User: An isoleucine flanked by glutamates sits at this site on the target, a YlxR domain-containing protein from Halarsenatibacteraceae. How does the 93-residue minibinder meet it?

Target: MSASPLEECAGCGDLRDEIELMRVVNNKGEVKVDPGSDLPGRGIYLCPQVKCLDLACEKNALKQELKVEITDELYESLVEEIKHG

Starting binder: HHHHHLSKGQRKLIEKILERVLKEFEKMMKRYLKNADEEAINLAKWIFKRIKKKFIKALKEMSEEEIEENEEEIEEKFENKIDYIVEIVKKRQ

A model of the two together, with the target as the first chain:
């Protein structure tokens, strides 16, 4: 039985298998969801739940870790990824 | 040659594999996650979509012949990932 590495959700702080987390990365100045975990750049992990995205925003985790402001447009794109994968 | 990315044969094989794997995922959901709450079911589906995307990306790098020769192994790897999804989601219960 194999396991993937554990990563911390930037929202709720839980340690979870990477496979169940959404990776968000700043790739060359553009914030993207990285489903393959293969894009270079600073990244954070989030549970695919709006609750965890909201917690990360409240903590300024995206700003602090990714060095970007969270626009309404970016927020909405992350919600869509949570909903539709 | 390099003037296209997928042959018609590659596409058909990939679609065949994905159809069989989707049926297996649905069967495993019905069998093992029958009583799971909506959050757990949604997590399982979200993980499956991610795994599927990764497998499609990897299969596109293989020739039609490589896919055919390794079809059983590819499906087994996919099914092992489905088993892992069920394990993760059951732990959340």
């Amino acid at each position: 039985m194999s396991a993937s590495p554990l990563e911390e959700c930037a929202g709720c702080g839980d340690l979870r298998d990477e496979i169940e987390l959404m990776r968000v990365v700043n790739n060359k100045g553009e914030v993207k969801v990285d489903p393959g975990s293969d894009l270079p750049g600073r990244g954070i992990y989030l549970c695919p739940q709006v609750k965890c995205l909201d917690l990360a925003c409240e903590k300024n985790a995206l700003k602090q870790e990714l060095k970007v402001e969270i626009t309404d447009e970016l927020y909405e794109s992350l919600v869509e990824e949570i909903k539709h994968g | 040659h390099h003037h296209h990315h997928l042959s018609k044969g590659q596409r058909k094989l990939i679609e065949k594999i994905l159809e069989r794997v989707l049926k297996e995922f649905e069967k495993m959901m019905k069998r093992y996650l029958k009583n799971a709450d909506e959050e757990a079911i949604n997590l399982a589906k979200w993980i499956f979509k991610r795994i599927k995307k990764k497998f499609i990306k990897a299969l596109k790098e293989m020739s039609e012949e490589e896919i055919e020769e390794n079809e059983e192994e590819i499906e087994e790897k996919f099914e092992n990932k489905i088993d892992y999804i069920v394990e993760i989601v059951k732990k959340r219960q």

Advisor: Binder helices 2 and 3 gather around that residue, the target's I19, and helix 2 extends toward the target's P48 and C-terminus. All structures and binding effects here are computed, not measured. Each variant is compared with the parent, the best design so far.

User: In binder helix 2, W46 lies against target L21, M22, P48 and G85, while R50 hydrogen-bonds to the backbone of E18, I19, L21 and P35. Can W46A with R50N out-bind the parent?

Advisor: No, it is predicted to fall short. No reliable pose emerges. Losing a large ring and backbone bonds could each matter.

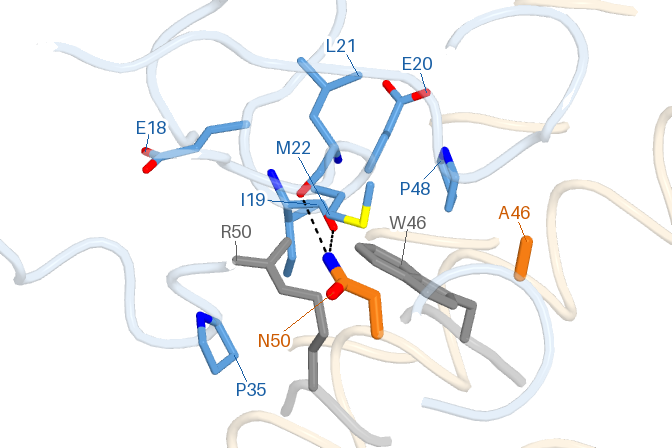
W46A and R50N near target I19, L21, M22 and P48, with old side chains gray, new ones orange and target residues blue. In every panel, a dashed line is a polar contact in that particular model; only those that persist from model to model count as bonds in the text.

User: Binder K49 bonds to the target's H84 backbone, and R92, in helix 3, pairs with E20 beside the like-charged R16. Is binding preserved with K49E and R92N?

Advisor: No, predicted binding is reduced, and the pose is uncertain. Removing positive charge may be costly against this acidic surface.

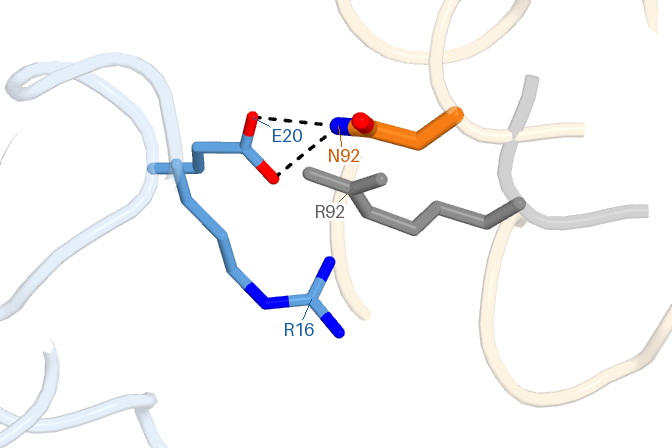
R92N beside target R16 and E20.

User: Binder L43 rests against target P48. Should L43Q with K49D keep, gain or lose binding?

Advisor: It is expected to lose binding. The binder cannot be placed dependably, so a lost hydrophobic contact and the reversed charge both remain suspects.

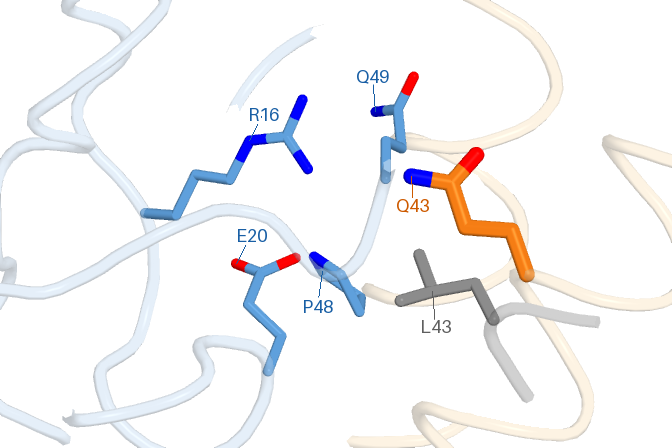
L43Q near target E20 and P48.

User: Binder K54 touches target G36. Imagine K54W together with R92N: how would affinity compare?

Advisor: Modelled affinity is lower, again without a trustworthy pose. Tryptophan's bulk or the loss of arginine's salt bridge might be responsible.

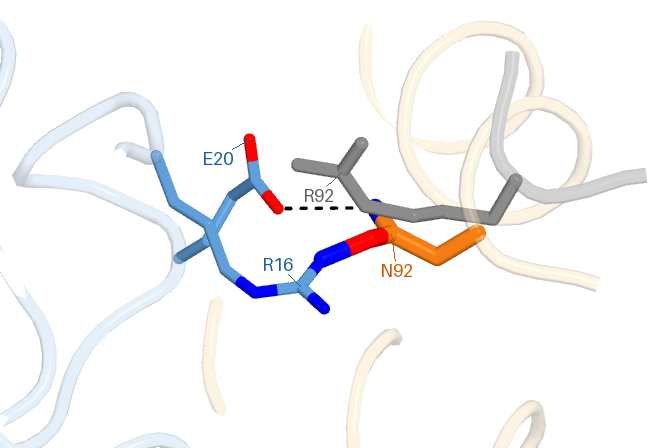
R92N with target R16 and E20.

User: Binder K53 bonds to the target's G85 backbone. Does K53Q, combined with R50N at that backbone-binding arginine, outperform the parent?

Advisor: Yes, in the prediction, and it becomes the parent. N50 keeps the backbone bonds to target I19 and L21, and Q53 leans on P35. Binder K49 now reaches P35, E81 and G85, while W46 loses its backbone bond to E81. Shorter side chains may let the helix settle closer, though neither swap is isolated. Since N50 is accommodated here, W46A looks the likelier cause of the first variant's loss.

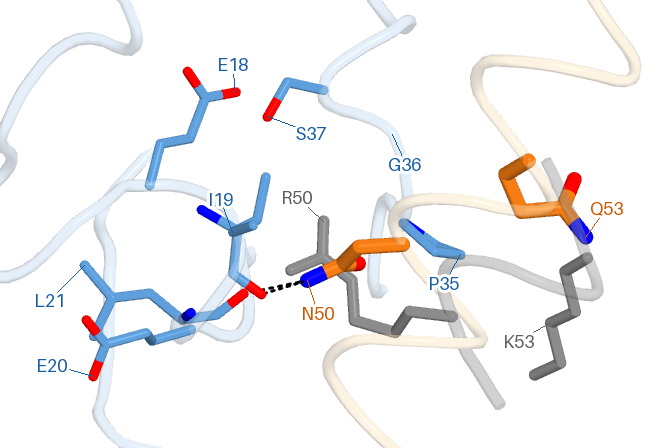
R50N and K53Q near target I19, L21 and P35.

User: Binder K45 has no steady contact, and I47 meets target I19 and E20. Can K45R with I47V beat the new parent?

Advisor: Yes, it is predicted to, and both swaps carry forward. V47 keeps those contacts, while R45 only grazes target K83. Binder E39 gains bonds to target Q49 and K51, W46 regains its E81 bond, and binder I88 leaves I19. The benefit may come from a small repositioning of the binder.

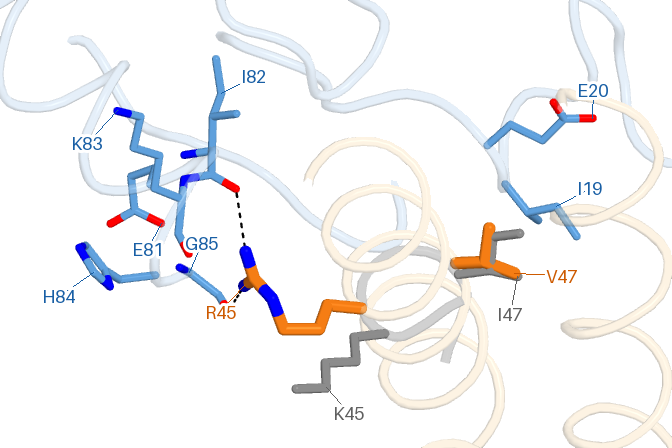
I47V and K45R with target I19, E20 and K83.

User: The binder's own I82, in helix 3, makes no lasting target contact. Is binding preserved with I82V?

Advisor: Yes, predicted binding is essentially preserved. Valine also stays clear of the target, which probably explains the tie. The parent stands.

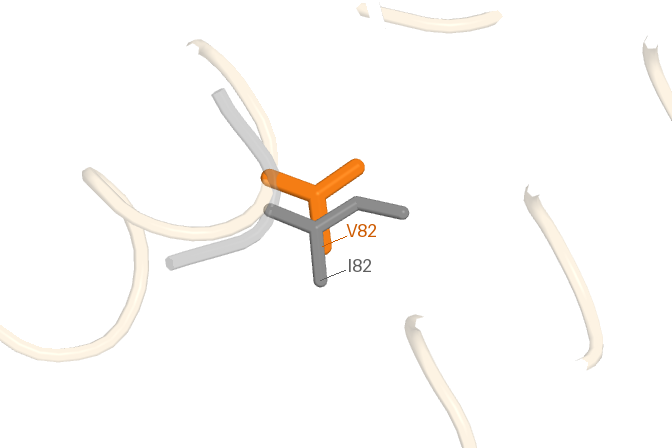
I82V, with no target residue close enough to draw.

User: Binder V47 contacts target I19 and E20, and R92 still pairs with E20. Should V47F with R92Q keep, gain or lose binding?

Advisor: A large loss is predicted. F47 touches E20 but loses I19, and Q92 merely brushes R16 and E20. The ring may be too big for this spot, and neutral glutamine cannot form the salt bridge. Their shares cannot be separated.

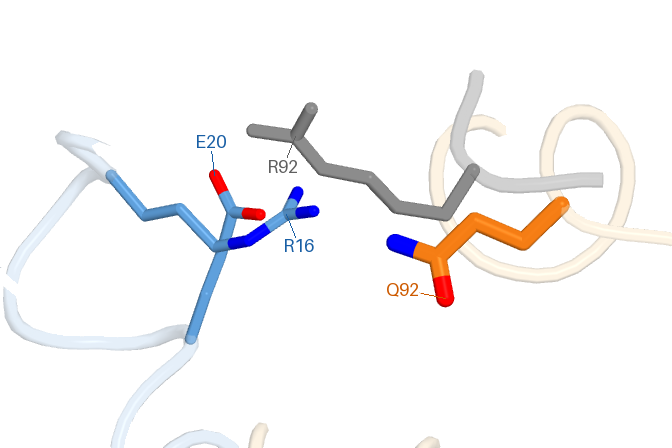
R92Q alongside target R16 and E20.

User: Binder N42, in helix 2, skims target P48, Q49, I82 and K83. How would affinity compare with N42I alone?

Advisor: Predicted affinity is higher, making this the parent. I42 nestles against target I82 and K83, and binder I88 returns to I19, although the recently gained E39 and W46 bonds disappear. Isoleucine probably suits the nonpolar surface offered by I82 and the lysine's carbon stem better than an amide does.

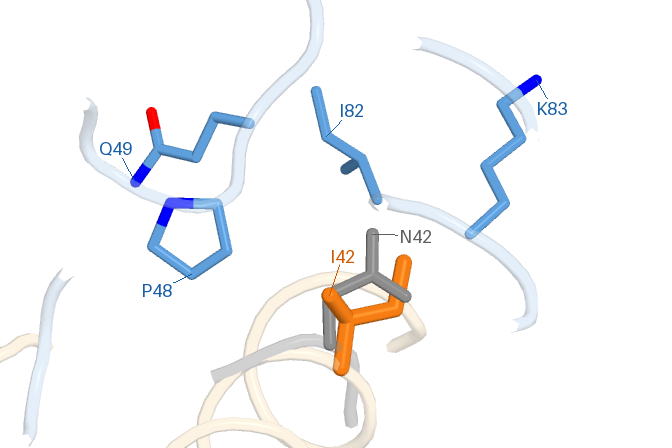
N42I beside target I82 and K83.

User: In this parent, binder K54 forms a salt bridge with target E18 and lies along I19. Does K54S outperform it?

Advisor: No, it underperforms in the prediction. Serine makes only a glancing contact with G36. Lysine likely serves twice, with its charged tip at E18 and its hydrocarbon stem against I19.

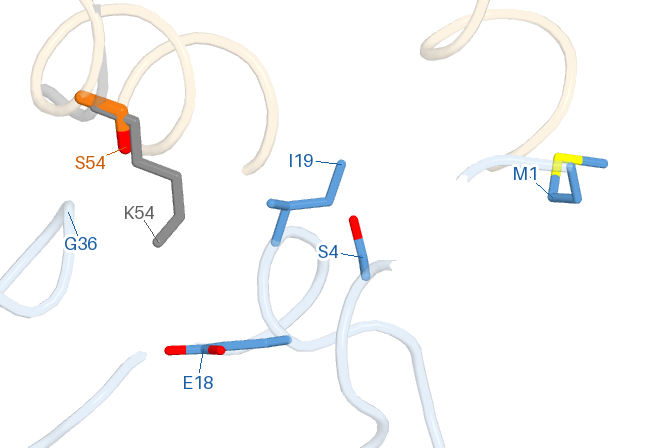
K54S near target E18, I19 and G36.

User: Binder W46 now covers target M22, V33 and P48, while K49 touches P35 and bonds to the G85 backbone. Can W46N with K49L out-bind the parent?

Advisor: No, it falls short in the model. N46 retains P48 and bonds to the backbone of E20 and L21, but gives up M22 and V33. L49 keeps P35 without the G85 bond. The new hydrogen bonds apparently cannot offset these combined losses.

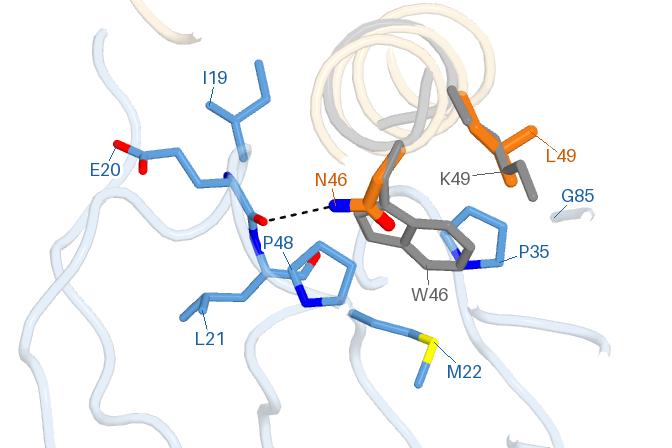
W46N and K49L among target L21, M22, P35, P48 and G85.

User: Binder L43 sits against target E20 and P48, and K57, further along helix 2, pairs with D38. Is binding preserved with L43E and K57N?

Advisor: No, predicted binding drops sharply. E43 trades its packing for a salt bridge with target R16 and a hydrogen bond to Q49, while N57 keeps only a hydrogen bond to D38. Binder W46 and Q53 pick up contacts, but I88 loses I19. Placing an acid near E20 may be costly, as may weakening the D38 pairing.

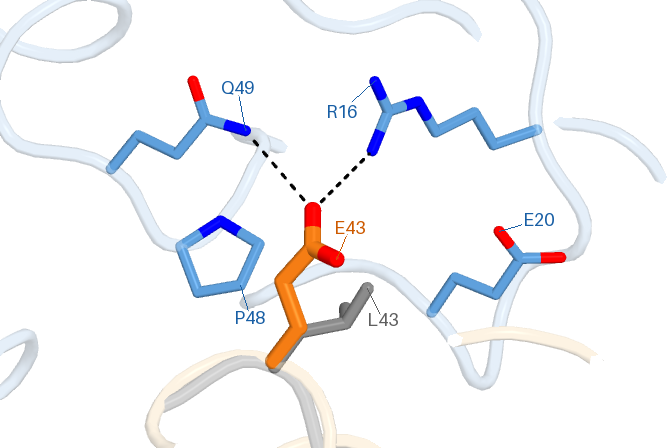
L43E among target R16, E20, P48 and Q49.

User: Binder Q53 leans on target P35. Should Q53I keep, gain or lose binding?

Advisor: It is expected to lose binding. Isoleucine touches both P35 and G36, so the contacts alone do not explain the decline.

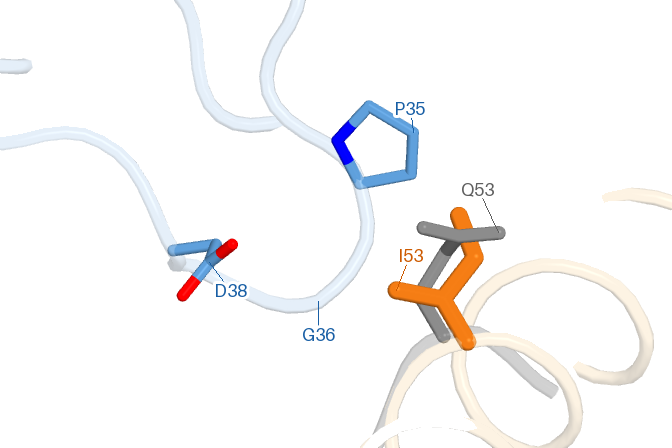
Q53I near target P35, G36 and D38.

User: Imagine Q53D at that same P35 contact, plus H2Y in a binder loop with no steady target contact. How would affinity compare?

Advisor: Computed affinity is lower. Y2 remains unengaged, and D53 still touches P35. Repulsion from the target's nearby D38 is plausible but unproven, and would not explain isoleucine's loss. Glutamine may simply balance length and polarity better than either.

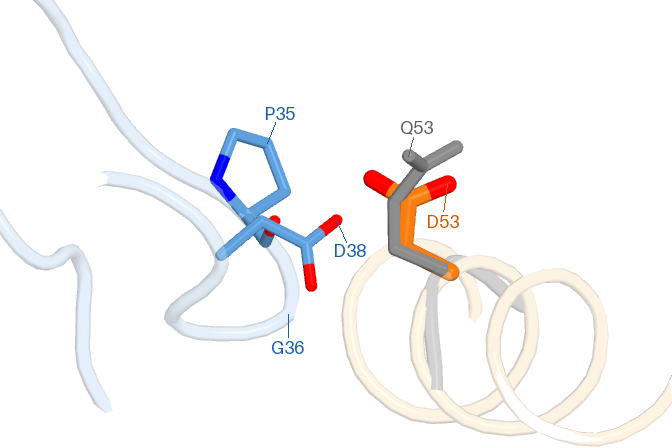
Q53D near target P35, G36 and D38.

User: Binder K49 holds the target's G85 backbone, and K54 pairs with E18. Does K49D with K54F outperform the parent?

Advisor: No, it is predicted to bind far more weakly. D49 keeps P35 but loses the G85 bond, and F54 contacts I19 and G36 without the salt bridge. Removing both positive charges and adding an acid probably suits the neighborhood of target E18 and E81 poorly.

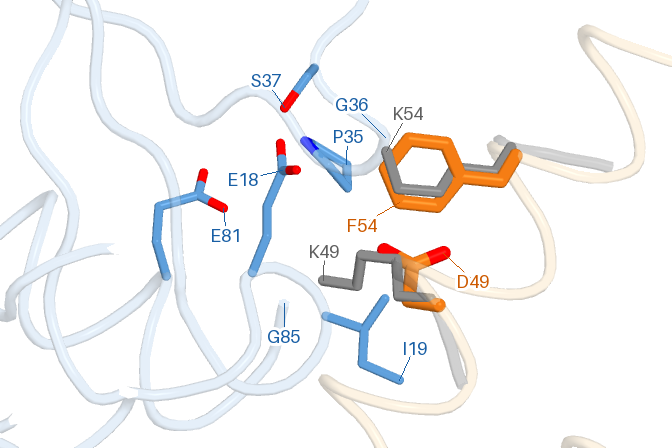
K54F and K49D near target E18, I19, P35, E81 and G85.

User: Can H2R alone, at that unengaged binder loop position, out-bind the parent?

Advisor: No, the prediction is a tie, and the parent stays. Arginine finds no stable partner either, suggesting that added positive charge does little away from the interface.

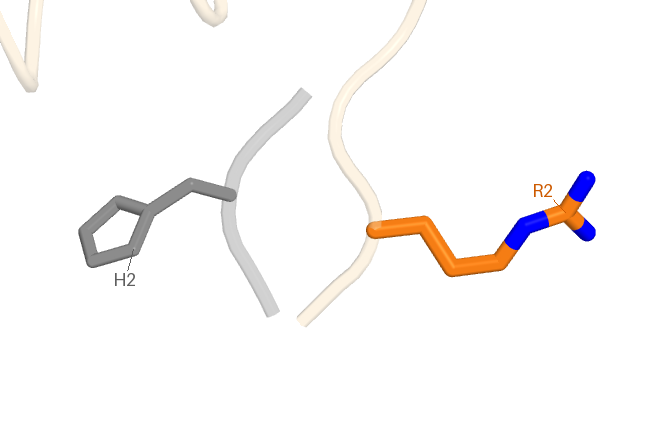
H2R, with the old binder laid onto the new pose and no target residue close enough to draw.

User: Which design comes out best overall?

Advisor: The one carrying N42I, K45R, I47V, R50N and K53Q. It is predicted to bind far better than the start, with a confidently modelled interface.

Final binder: HHHHHLSKGQRKLIEKILERVLKEFEKMMKRYLKNADEEAIILARWVFKNIKQKFIKALKEMSEEEIEENEEEIEEKFENKIDYIVEIVKKRQ

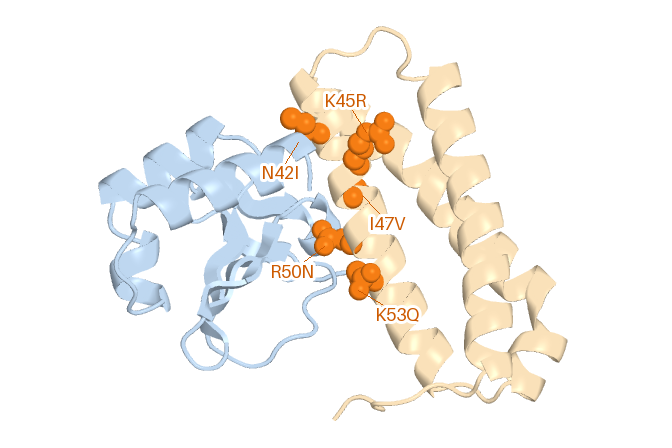
The final complex, with the target pale blue, the binder pale orange and side chains that differ from the start as orange spheres.

User: What does this target want from a binder?

Advisor: The predictions favor nonpolar contacts along helix 2: I42 against target I82 and K83, L43 against P48, and a large ring at 46 over M22, V33 and P48. Binder V47, I51, Y84 and I88 surround target I19, although 51, 84 and 88 are never varied. Neutral amides suit positions 50 and 53, with N50 bonding to the target backbone at I19, L21 and G36, and Q53 resting on P35.

Around that core, they favor long, positive side chains: binder K54 for target E18, K57 for D38, R92 for E20, and K49 for the G85 backbone. The clearest evidence supports I42 and K54, where single swaps isolate the effect.

They disfavor serine at 54 and isoleucine at 53. On the less certain evidence of paired swaps, also avoid acids at 43, 49 and 53, a small residue at 46, aromatic rings at 47 or 54, and a neutral residue at 92.